# Editing a nanobody against a bacterial thioesterase

The target was a thioesterase from Betaproteobacteria.

Target sequence: MARLTLPEIDNPVFDCRLDIRISDINYGGHMGNDAALRFAHEVRLRFLQSIDCTEMDVYGAGIIMSDAAVIYRNEAFHGDTLAFSLGITDFSRCGCDFIYQARRLSDNAAILHIKTGIVFFDYQQRKATAVPAAFAAQFRLKQEGVAT

Starting nanobody, numbered sequentially along its chain: QVQLVESGGGLVQPGGSLRLSCAASGSNFERYASGWYRQAPGKQRELVAHILRVGFTNYADSVKGRFTISRDNAKNTVYLQMNSLKPEDTAVYYCNEKSEDLSSSYRYSGGLKSSWGQGTQVTVSS

Modelled complex:
């Protein structure tokens, strides 16, 4: 079976730093595999906050996660700080992909590469809805470097 | 906490221009987004423009093509250039910063905090 690959982030829309906490460490003394999606979730929430949004309200529509993929590049430990970058790609009528890359701040080692599939969602009607025009206008065709 | 001071408001004729400035001060914060918001009497505060740390910008539809947000990271200052002003632009303009308090990185709940300036009045009338 072919090894999983994920898109690189050419034009990040957000970055932040997250510390690895003791609760992220598994019995073997390193960051547990399940922590990757918890970090991605925190990055996503901070990104949404930066644009006055929540997962329940992105320019009038909610979002839900349709799928996820994680590539583990290197182990990480308590005391490490992960520098995350976030990119958005693969827009469709009702969704897009959030791409996350994390590096250890101290040595720039690649730690995580994550994708979460995002579907825009009408929580009142409980069904998928179109990507809000304001979201698409800001993050689809107008990203730096995309016009090439 | 980040402290924000707006300046540059005033009275201007329709079609005129103003440039608002927001100077940020403080320590132990990581800044993620800067924005201008406005509130006219009897209305809710609304986004005018924001600029993300990575350089992406967004504008309210009512100001697109007329207003430009920019920043000078060396001066910790964010600007709003306001051209072709209309009476509908009359409001108190507030600067906002979304940031993380780095001194509390040990704690589990992080999220971003909003900090607001005191506001500067923009009045567009003949």
């Amino acid at each position: 079976m072919a090894r999983l690959t994920l898109p690189e982030i050419d034009n990040p829309v957000f970055d932040c730093r997250l510390d690895i906490r003791i609760s992220d460490i598994n019995y073997g003394g390193h960051m547990g595999n399940d922590a990757a999606l918890r970090f991605a979730h925190e990055v996503r929430l901070r990104f949404l906050q930066s644009i006055d949004c929540t997962e329940m309200d992105v320019y009038g529509a909610g979002i839900i996660m349709s799928d996820a993929a994680v590539i583990y590049r290197n182990e990480a430990f308590h005391g490490d700080t992960l520098a995350f970058s976030l990119g958005i790609t693969d827009f469709s009528r009702c969704g897009c992909d959030f791409i996350y890359q994390a590096r250890r701040l101290s040595d720039n080692a690649a730690i995580l590469h994550i994708k979460t599939g995002i579907v825009f969602f009408d929580y009142q009607q409980r069904k998928a809805t179109a990507v809000p025009a304001a979201f698409a206008a800001q993050f689809r065709l107008k990203q730096e470097g995309v016009a090439t | 906490q980040v402290q924000l001071v707006e300046s540059g408001g005033g009275l201007v004729q329709p079609g005129g221009s103003l440039r608002l400035s927001c100077a940020a001060s403080g320590s132990n914060f990581e800044r993620y987004a800067s924005g201008w918001y406005r509130q006219a009497p009897g209305k809710q505060r609304e986004l005018v423009a924001h600029i993300l740390r990575v350089g992406f910008t967004n504008y309210a539809d009512s100001v697109k093509g007329r207003f430009t947000i920019s920043r000078d990271n060396a001066k910790n200052t964010v600007y709003l250039q306001m051209n072709s002003l209309k009476p509908e632009d009359t409001a108190v303009y507030y600067c906002n910063e979304k940031s993380e308090d780095l001194s509390s990185s040990y704690r589990y709940s992080g999220g971003l905090k909003s900090s607001w300036g005191q506001g500067t009045q923009v009045t567009v009338s003949s």

Every structure and binding outcome described here was predicted by computer rather than measured.

## Design 1: E30D, Y32L and L112V

Shortening these three side chains reduced predicted binding, and the starting design was kept. In the binder's CDR1 loop, Y32 had rested against target F14 and C16, whereas leucine reached only F14. In CDR3, V112 still met target R46 and Q49 but lost S50, as did the binder's A33. Position 30 gave up only a faint contact with target R17. Thinner packing probably explained the decline.

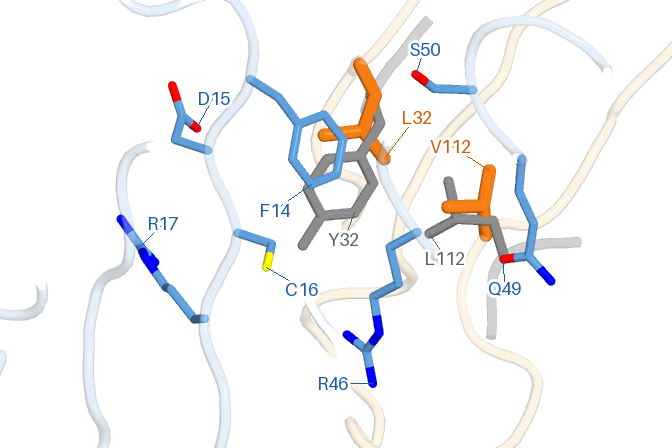
L112V and Y32L, with old side chains in gray, new ones in orange, and target residues including F14, C16, R46 and S50 in blue. Dashes in these pictures mark polar contacts in a single prediction; a bond that most other predictions lack is treated as absent in the text.

## Design 2: Y108F and L112K

With these two CDR3 edits, the modelled interaction became much weaker. The binder's Y108 had leaned on target R21, and its L112 on target R46, Q49 and S50. The variant could not be placed reliably, so its contacts were unknown, but a lysine beside the positively charged R46 may have been repelled.

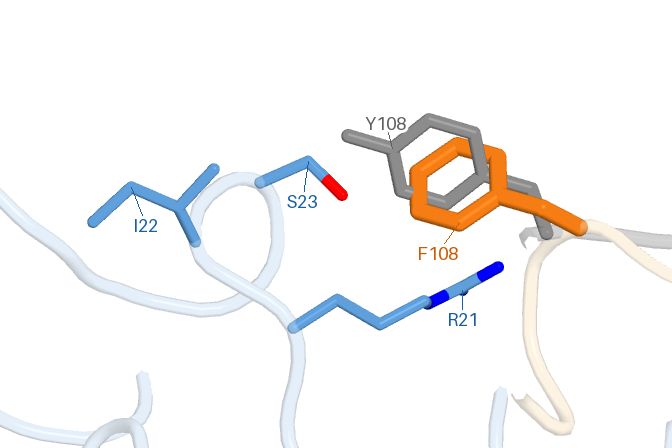
Y108F laid onto the earlier design's pose, near target R21, I22 and S23.

## Design 3: T57S and L112K

Pairing the same lysine with T57S was predicted to be very damaging too, and again no dependable binding geometry emerged. In CDR2, T57 had only grazed target Q138, so serine had little to disturb. Suspicion therefore fell on L112K, the edit shared with design 2, although it was not tested alone.

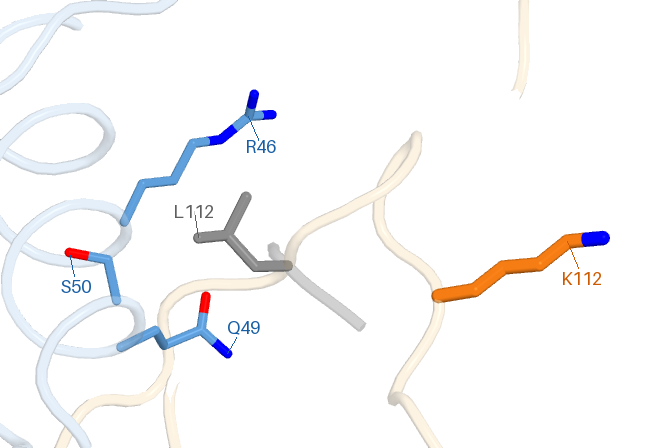
L112K overlaid on the earlier pose, beside target R46, Q49 and S50.

## Design 4: A33L and V54I

Enlarging these two hydrophobic residues sharply reduced predicted binding. The binder's A33 had sat against target S50, and its V54 against target V13 and F14. Leucine may have crowded a space that suited alanine, but without a trustworthy complex the edits could not be told apart.

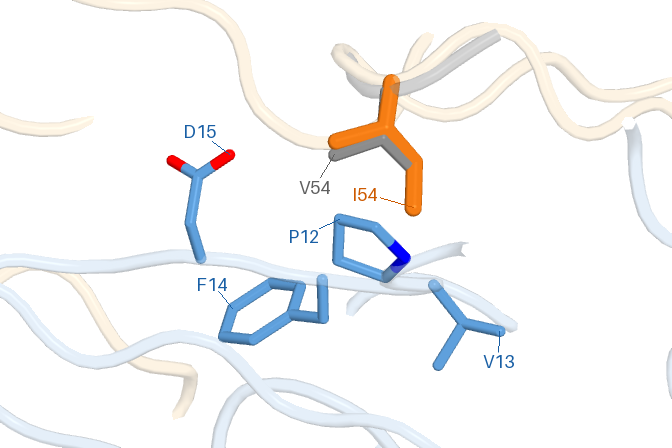
V54I placed on the earlier pose, alongside target P12 to D15.

## Design 5: F56N, E100Q and L112I

Predicted binding improved with this trio, making it the best design so far. The binder's F56 had lain against target V13, F139 and Q143; asparagine instead met Q138 and hydrogen-bonded to its backbone. Binder Q100 gave up the glutamate's salt bridge to target R46, while I112 stayed against R46 and Q49 and kept the backbone hydrogen bond to Q49.

Elsewhere, binder Y108 moved from target R21 to R17 and T81, and binder V54 lost target F14. The new contacts, including a hydrogen bond from Y108 to R17, may have outweighed the losses.

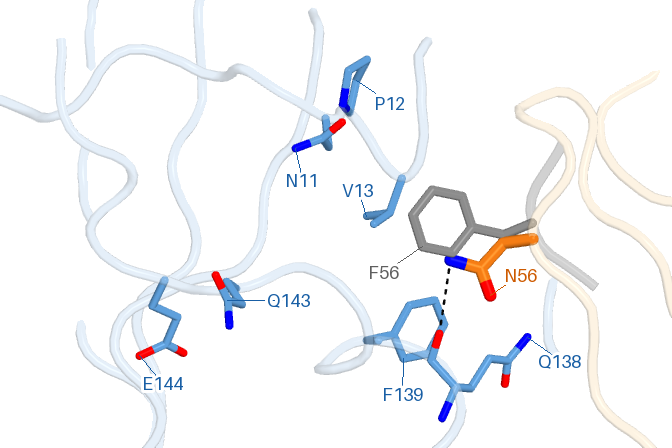
F56N among target residues including V13, Q138, F139 and Q143.

## Design 6: E30R, Y32D and Y106S

Added to design 5, these edits strengthened the modelled interaction and were carried forward. The binder's E30 had put a negative charge near target D15. Arginine replaced that mismatch with a salt bridge and a hydrogen bond to the D15 backbone, a plausible source of the gain.

Both tyrosine edits cost contacts: D32 no longer lay firmly against target F14 and C16, and S106 let go of target D19 and H78. Meanwhile, binder Q100 gained a hydrogen bond to the D15 backbone, and binder H50 gained one to target Y59.

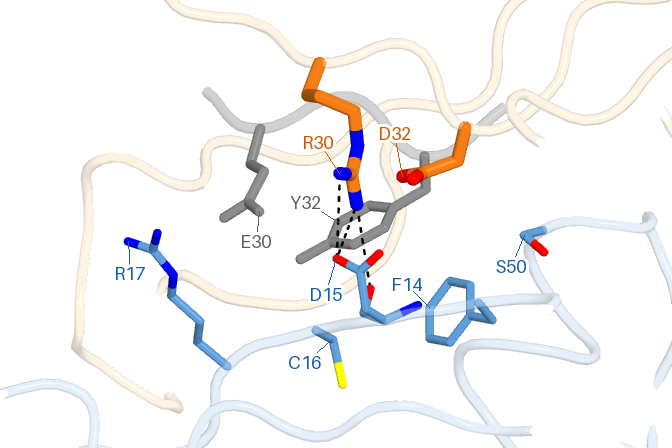
Y32D and E30R with target F14 to R17 and S50.

## Design 7: V54F and L102M

This variant was expected to be a stronger binder than design 6 and became the best design so far. Where binder V54 had reached only target V13, phenylalanine spread across P12, V13, F14 and D15. Binder M102 stayed against target R17 but lacked the backbone hydrogen bond that leucine had made. The broad ring covering a largely hydrophobic stretch looked the likelier contributor, though the edits came together.

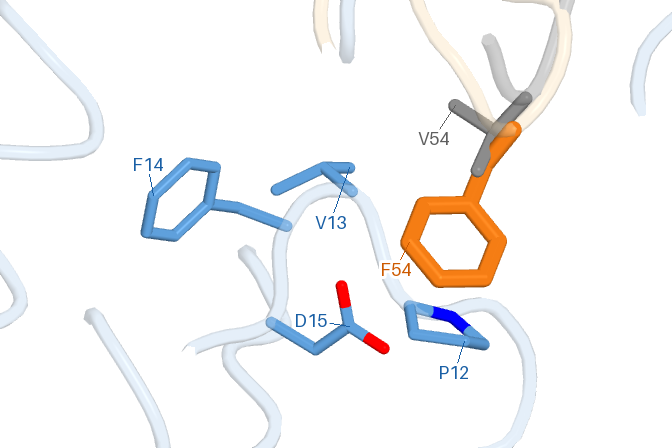
V54F beside target P12, V13, F14 and D15.

## Design 8: F54V, M102L and S106Y

Restoring three starting residues weakened the modelled interaction relative to design 7. Binder V54 again touched only target V13, L102 had no lasting hold on target R17, and Y106 did not recover its former contacts. Binder N56 also slipped off target F139. The result was consistent with a useful ring at position 54, without isolating it.

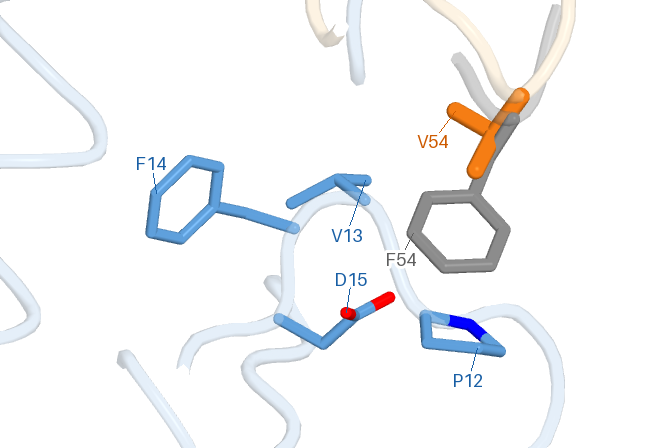
F54V next to the target stretch from P12 to D15.

## Design 9: F54V and Q100E

These two reversions reduced predicted binding, so design 7 stood. Valine once more shrank the contact at position 54 to target V13. Binder Q100 had touched target C16 and hydrogen-bonded to the D15 backbone, but glutamate only skimmed them, and binder M102 lost target R17. Glutamate lacks the amide's hydrogen-bond donor and shares the charge of D15, so either edit could have hurt.

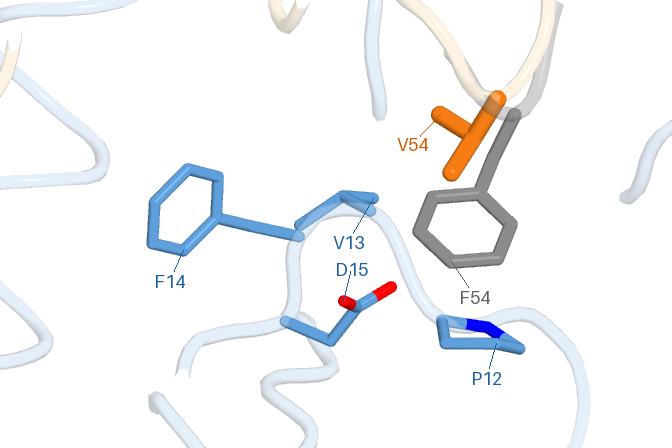
F54V with target V13 and its neighbors P12, F14 and D15.

## Design 10: R53H and I112W

This pair was predicted to be severely damaging and left the binder's position uncertain. Binder R53 had formed a salt bridge with target D15, which the shorter, mostly neutral histidine would struggle to keep. Binder I112 had fitted among target F14, R46 and Q49, where tryptophan may have been too bulky.

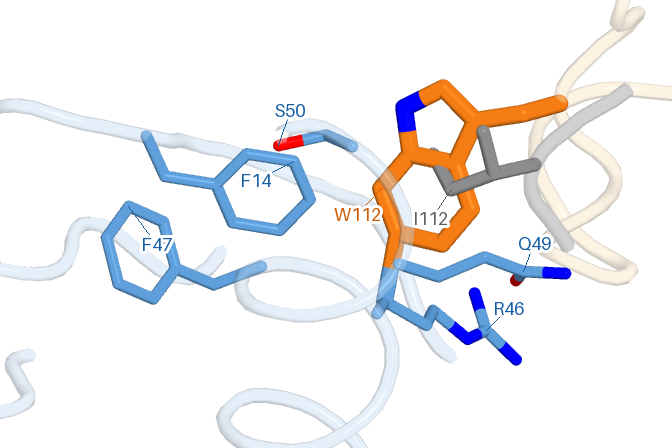
I112W amid target F14, R46, F47, Q49 and S50.

## Design 11: D32G, R53F and F54I

Predicted binding fell steeply with these edits, and no convincing complex formed. Glycine removed a binder charge that had sat unfavorably near target D15. Any relief was apparently outweighed, perhaps by losing the R53 salt bridge to D15, the F54 ring over target P12 to D15, or both.

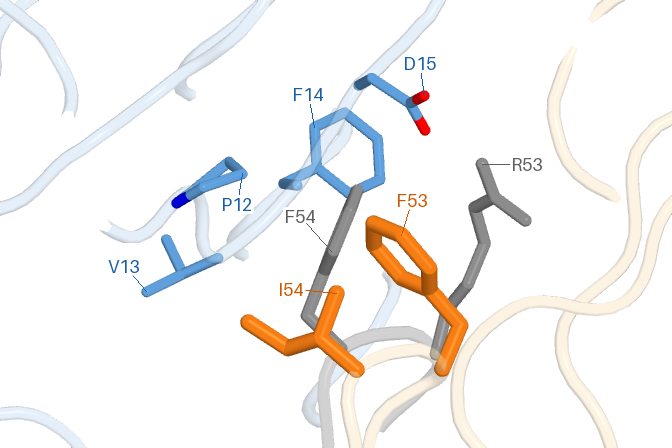
F54I and R53F superimposed on the earlier pose, by target P12 to D15.

## Design 12: N58L and G110E

These edits were predicted to be advantageous, and the variant replaced design 7 as the best design so far. Binder N58 had hydrogen-bonded to target Y59 and touched Q138. Leucine nestled against Y59, A134 and Q138, although binder H50 also lost its hydrogen bond to Y59. Nonpolar packing may have suited this patch better.

Binder E110 just brushed target R46, where glycine had made no lasting contact, so attraction between opposite charges could also have helped.

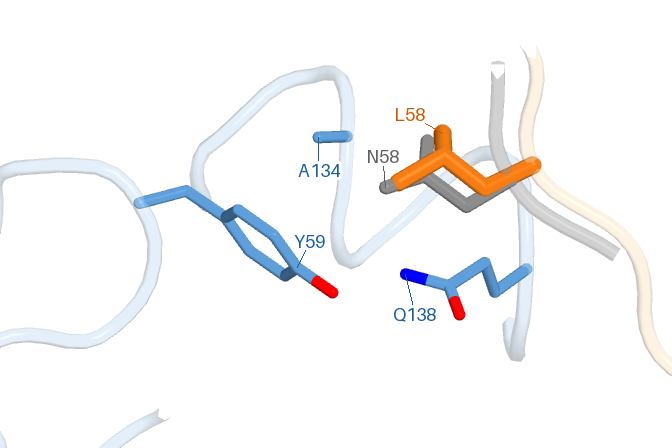
N58L with target Y59, A134 and Q138.

## Design 13: R107K and Y108Q

Predicted binding was essentially unchanged by this pair, and design 12 was retained. The backbone hydrogen bond to target R46 passed from binder position 107 to 108, while the tyrosine's contact with target R21 disappeared. Backbone bonds need no particular side chain, which may explain why this part of CDR3 could adjust.

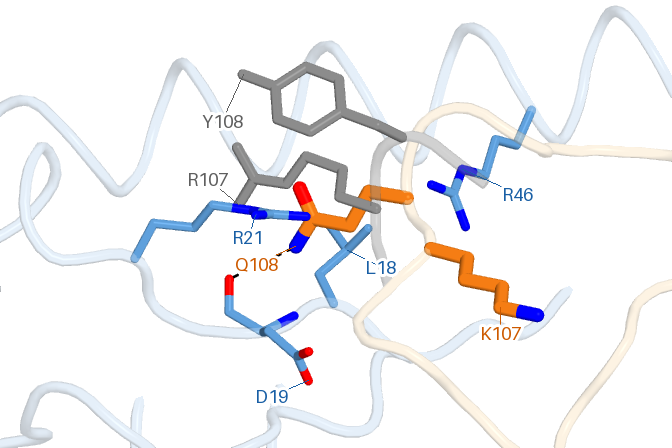
R107K and Y108Q near target D19, R21 and R46, with the old binder laid onto the new pose.

## Design 14: L52A and K98Y

The modelled interaction got far weaker after these edits, with no clear placement on the target. Binder L52 had filled space against target I51 and F139, while K98 had touched target S50 and formed a salt bridge with target D52. Alanine probably left a hydrophobic gap, and tyrosine could not supply the positive charge.

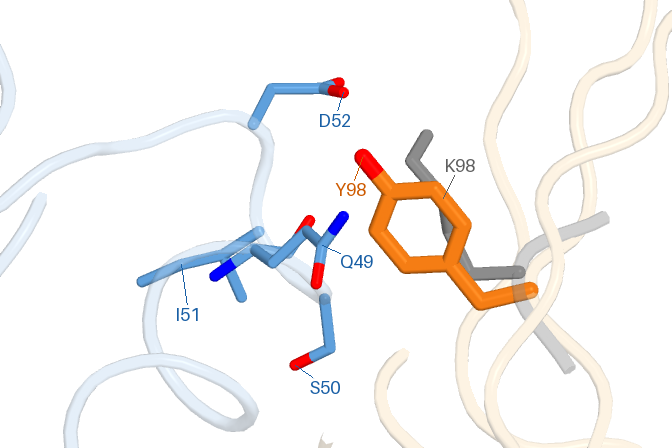
K98Y set onto the earlier pose, beside target Q49 to D52.

## Design 15: L52A, K98L and S105R

This combination was also expected to be a much weaker binder, and its new contacts could not be established. It again removed the side chains that had engaged target I51, F139 and D52, and it replaced a serine that had hydrogen-bonded to target D19. An arginine might in principle pair with D19, but it brought no rescue here.

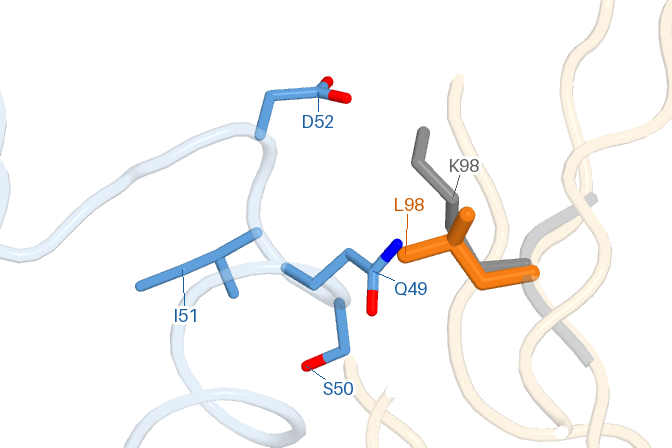
K98L overlaid on the earlier pose, with target Q49, S50, I51 and D52.

## Design 16: R53Y and G111M

These edits greatly reduced predicted binding, and the nanobody docked differently. In place of the salt bridge to target D15, binder Y53 made a backbone hydrogen bond to it, and both touched and hydrogen-bonded to target R17. Binder M111 lay against target L45 and R46, where glycine had hardly made contact. The added contacts did not explain the decline; the missing charge pair or the shifted pose might have.

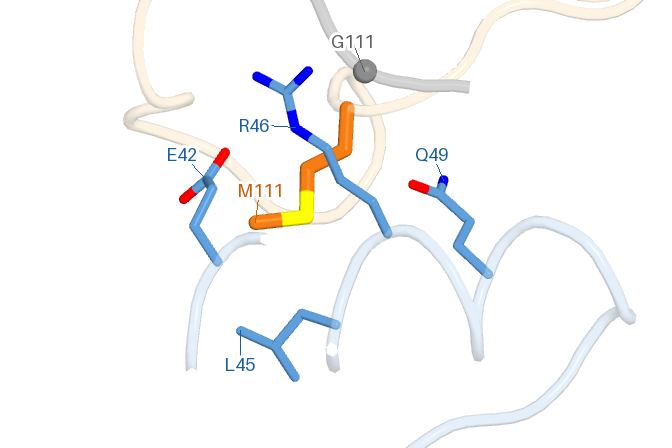
G111M near target E42, L45, R46 and Q49.

## Design 17: R30K and K98Y

Together these edits were predicted to be highly damaging, leaving no reliable pose. Lysine preserved the charge with which binder R30 had engaged target D15, though not its reach or hydrogen-bonding geometry. K98Y again removed the partner of target D52. Since binder L52 was intact this time, the result strengthened the case that K98 mattered.

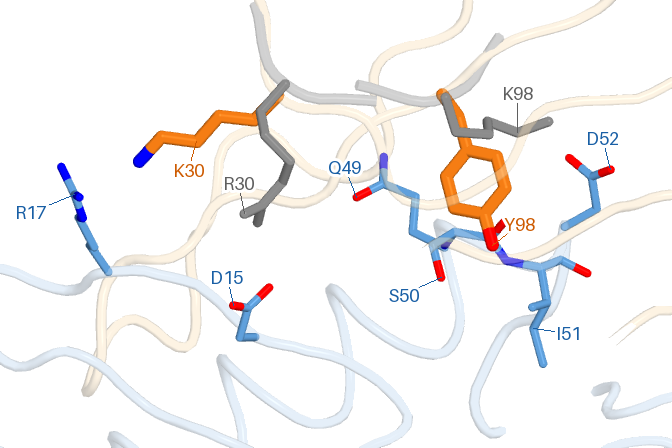
K98Y and R30K laid onto the earlier pose, with target residues including D15, R17, S50 and D52.

## Design 18: R53L, R107G and Y108F

A far weaker modelled interaction followed these edits, and the binder found no well-defined position. Its R107 had bonded through the backbone to target R46, and Y108 had rested on target R21. Both positions had accepted other residues in design 13, which pointed toward the lost salt bridge between binder R53 and target D15. Still, glycine may have loosened the loop, and Y108F could not be cleared.

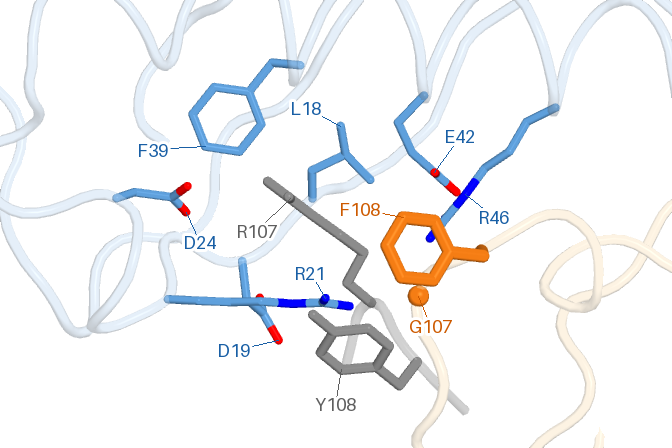
R107G and Y108F among target residues including D19, R21, E42 and R46.

## What the predictions favor

Design 12 was the best overall, with predicted binding far better than at the start. It carried E30R, Y32D, V54F, F56N, N58L, E100Q, L102M, Y106S, G110E and L112I.

Final sequence: QVQLVESGGGLVQPGGSLRLSCAASGSNFRRDASGWYRQAPGKQRELVAHILRFGNTLYADSVKGRFTISRDNAKNTVYLQMNSLKPEDTAVYYCNEKSQDMSSSSRYSEGIKSSWGQGTQVTVSS

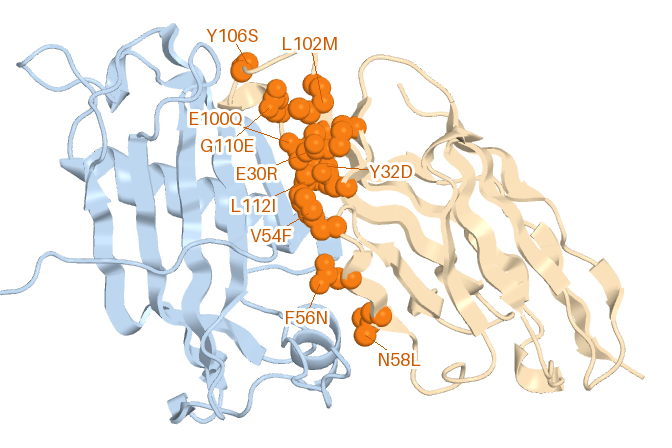
The final complex, with the target in pale blue, the binder in pale orange, and side chains that differ from the start as orange spheres.

Because every design combined edits, the lessons for single positions are inferences. Above all, the predictions favor positive charges facing the target's aspartates: binder R30 and R53 at D15, and binder K98 at D52. Every design that replaced R53 or K98 fared much worse.

They also favor well-fitted hydrophobic side chains. In CDR2, that means leucine at 52 against target I51 and F139, phenylalanine at 54 across target P12 to D15, and leucine at 58 against target Y59, A134 and Q138. In CDR3, isoleucine or leucine at 112 suits the helix bearing target R46 and Q49. Neutral amides at binder 56 and 100 add hydrogen bonds to the target's backbone at Q138 and D15.

The predictions argue against removing the charge at binder 53 or 98, shrinking L52 or F54, and putting lysine or tryptophan at 112. Acidic side chains near target D15 also deserve caution, although the best design carried one at position 32.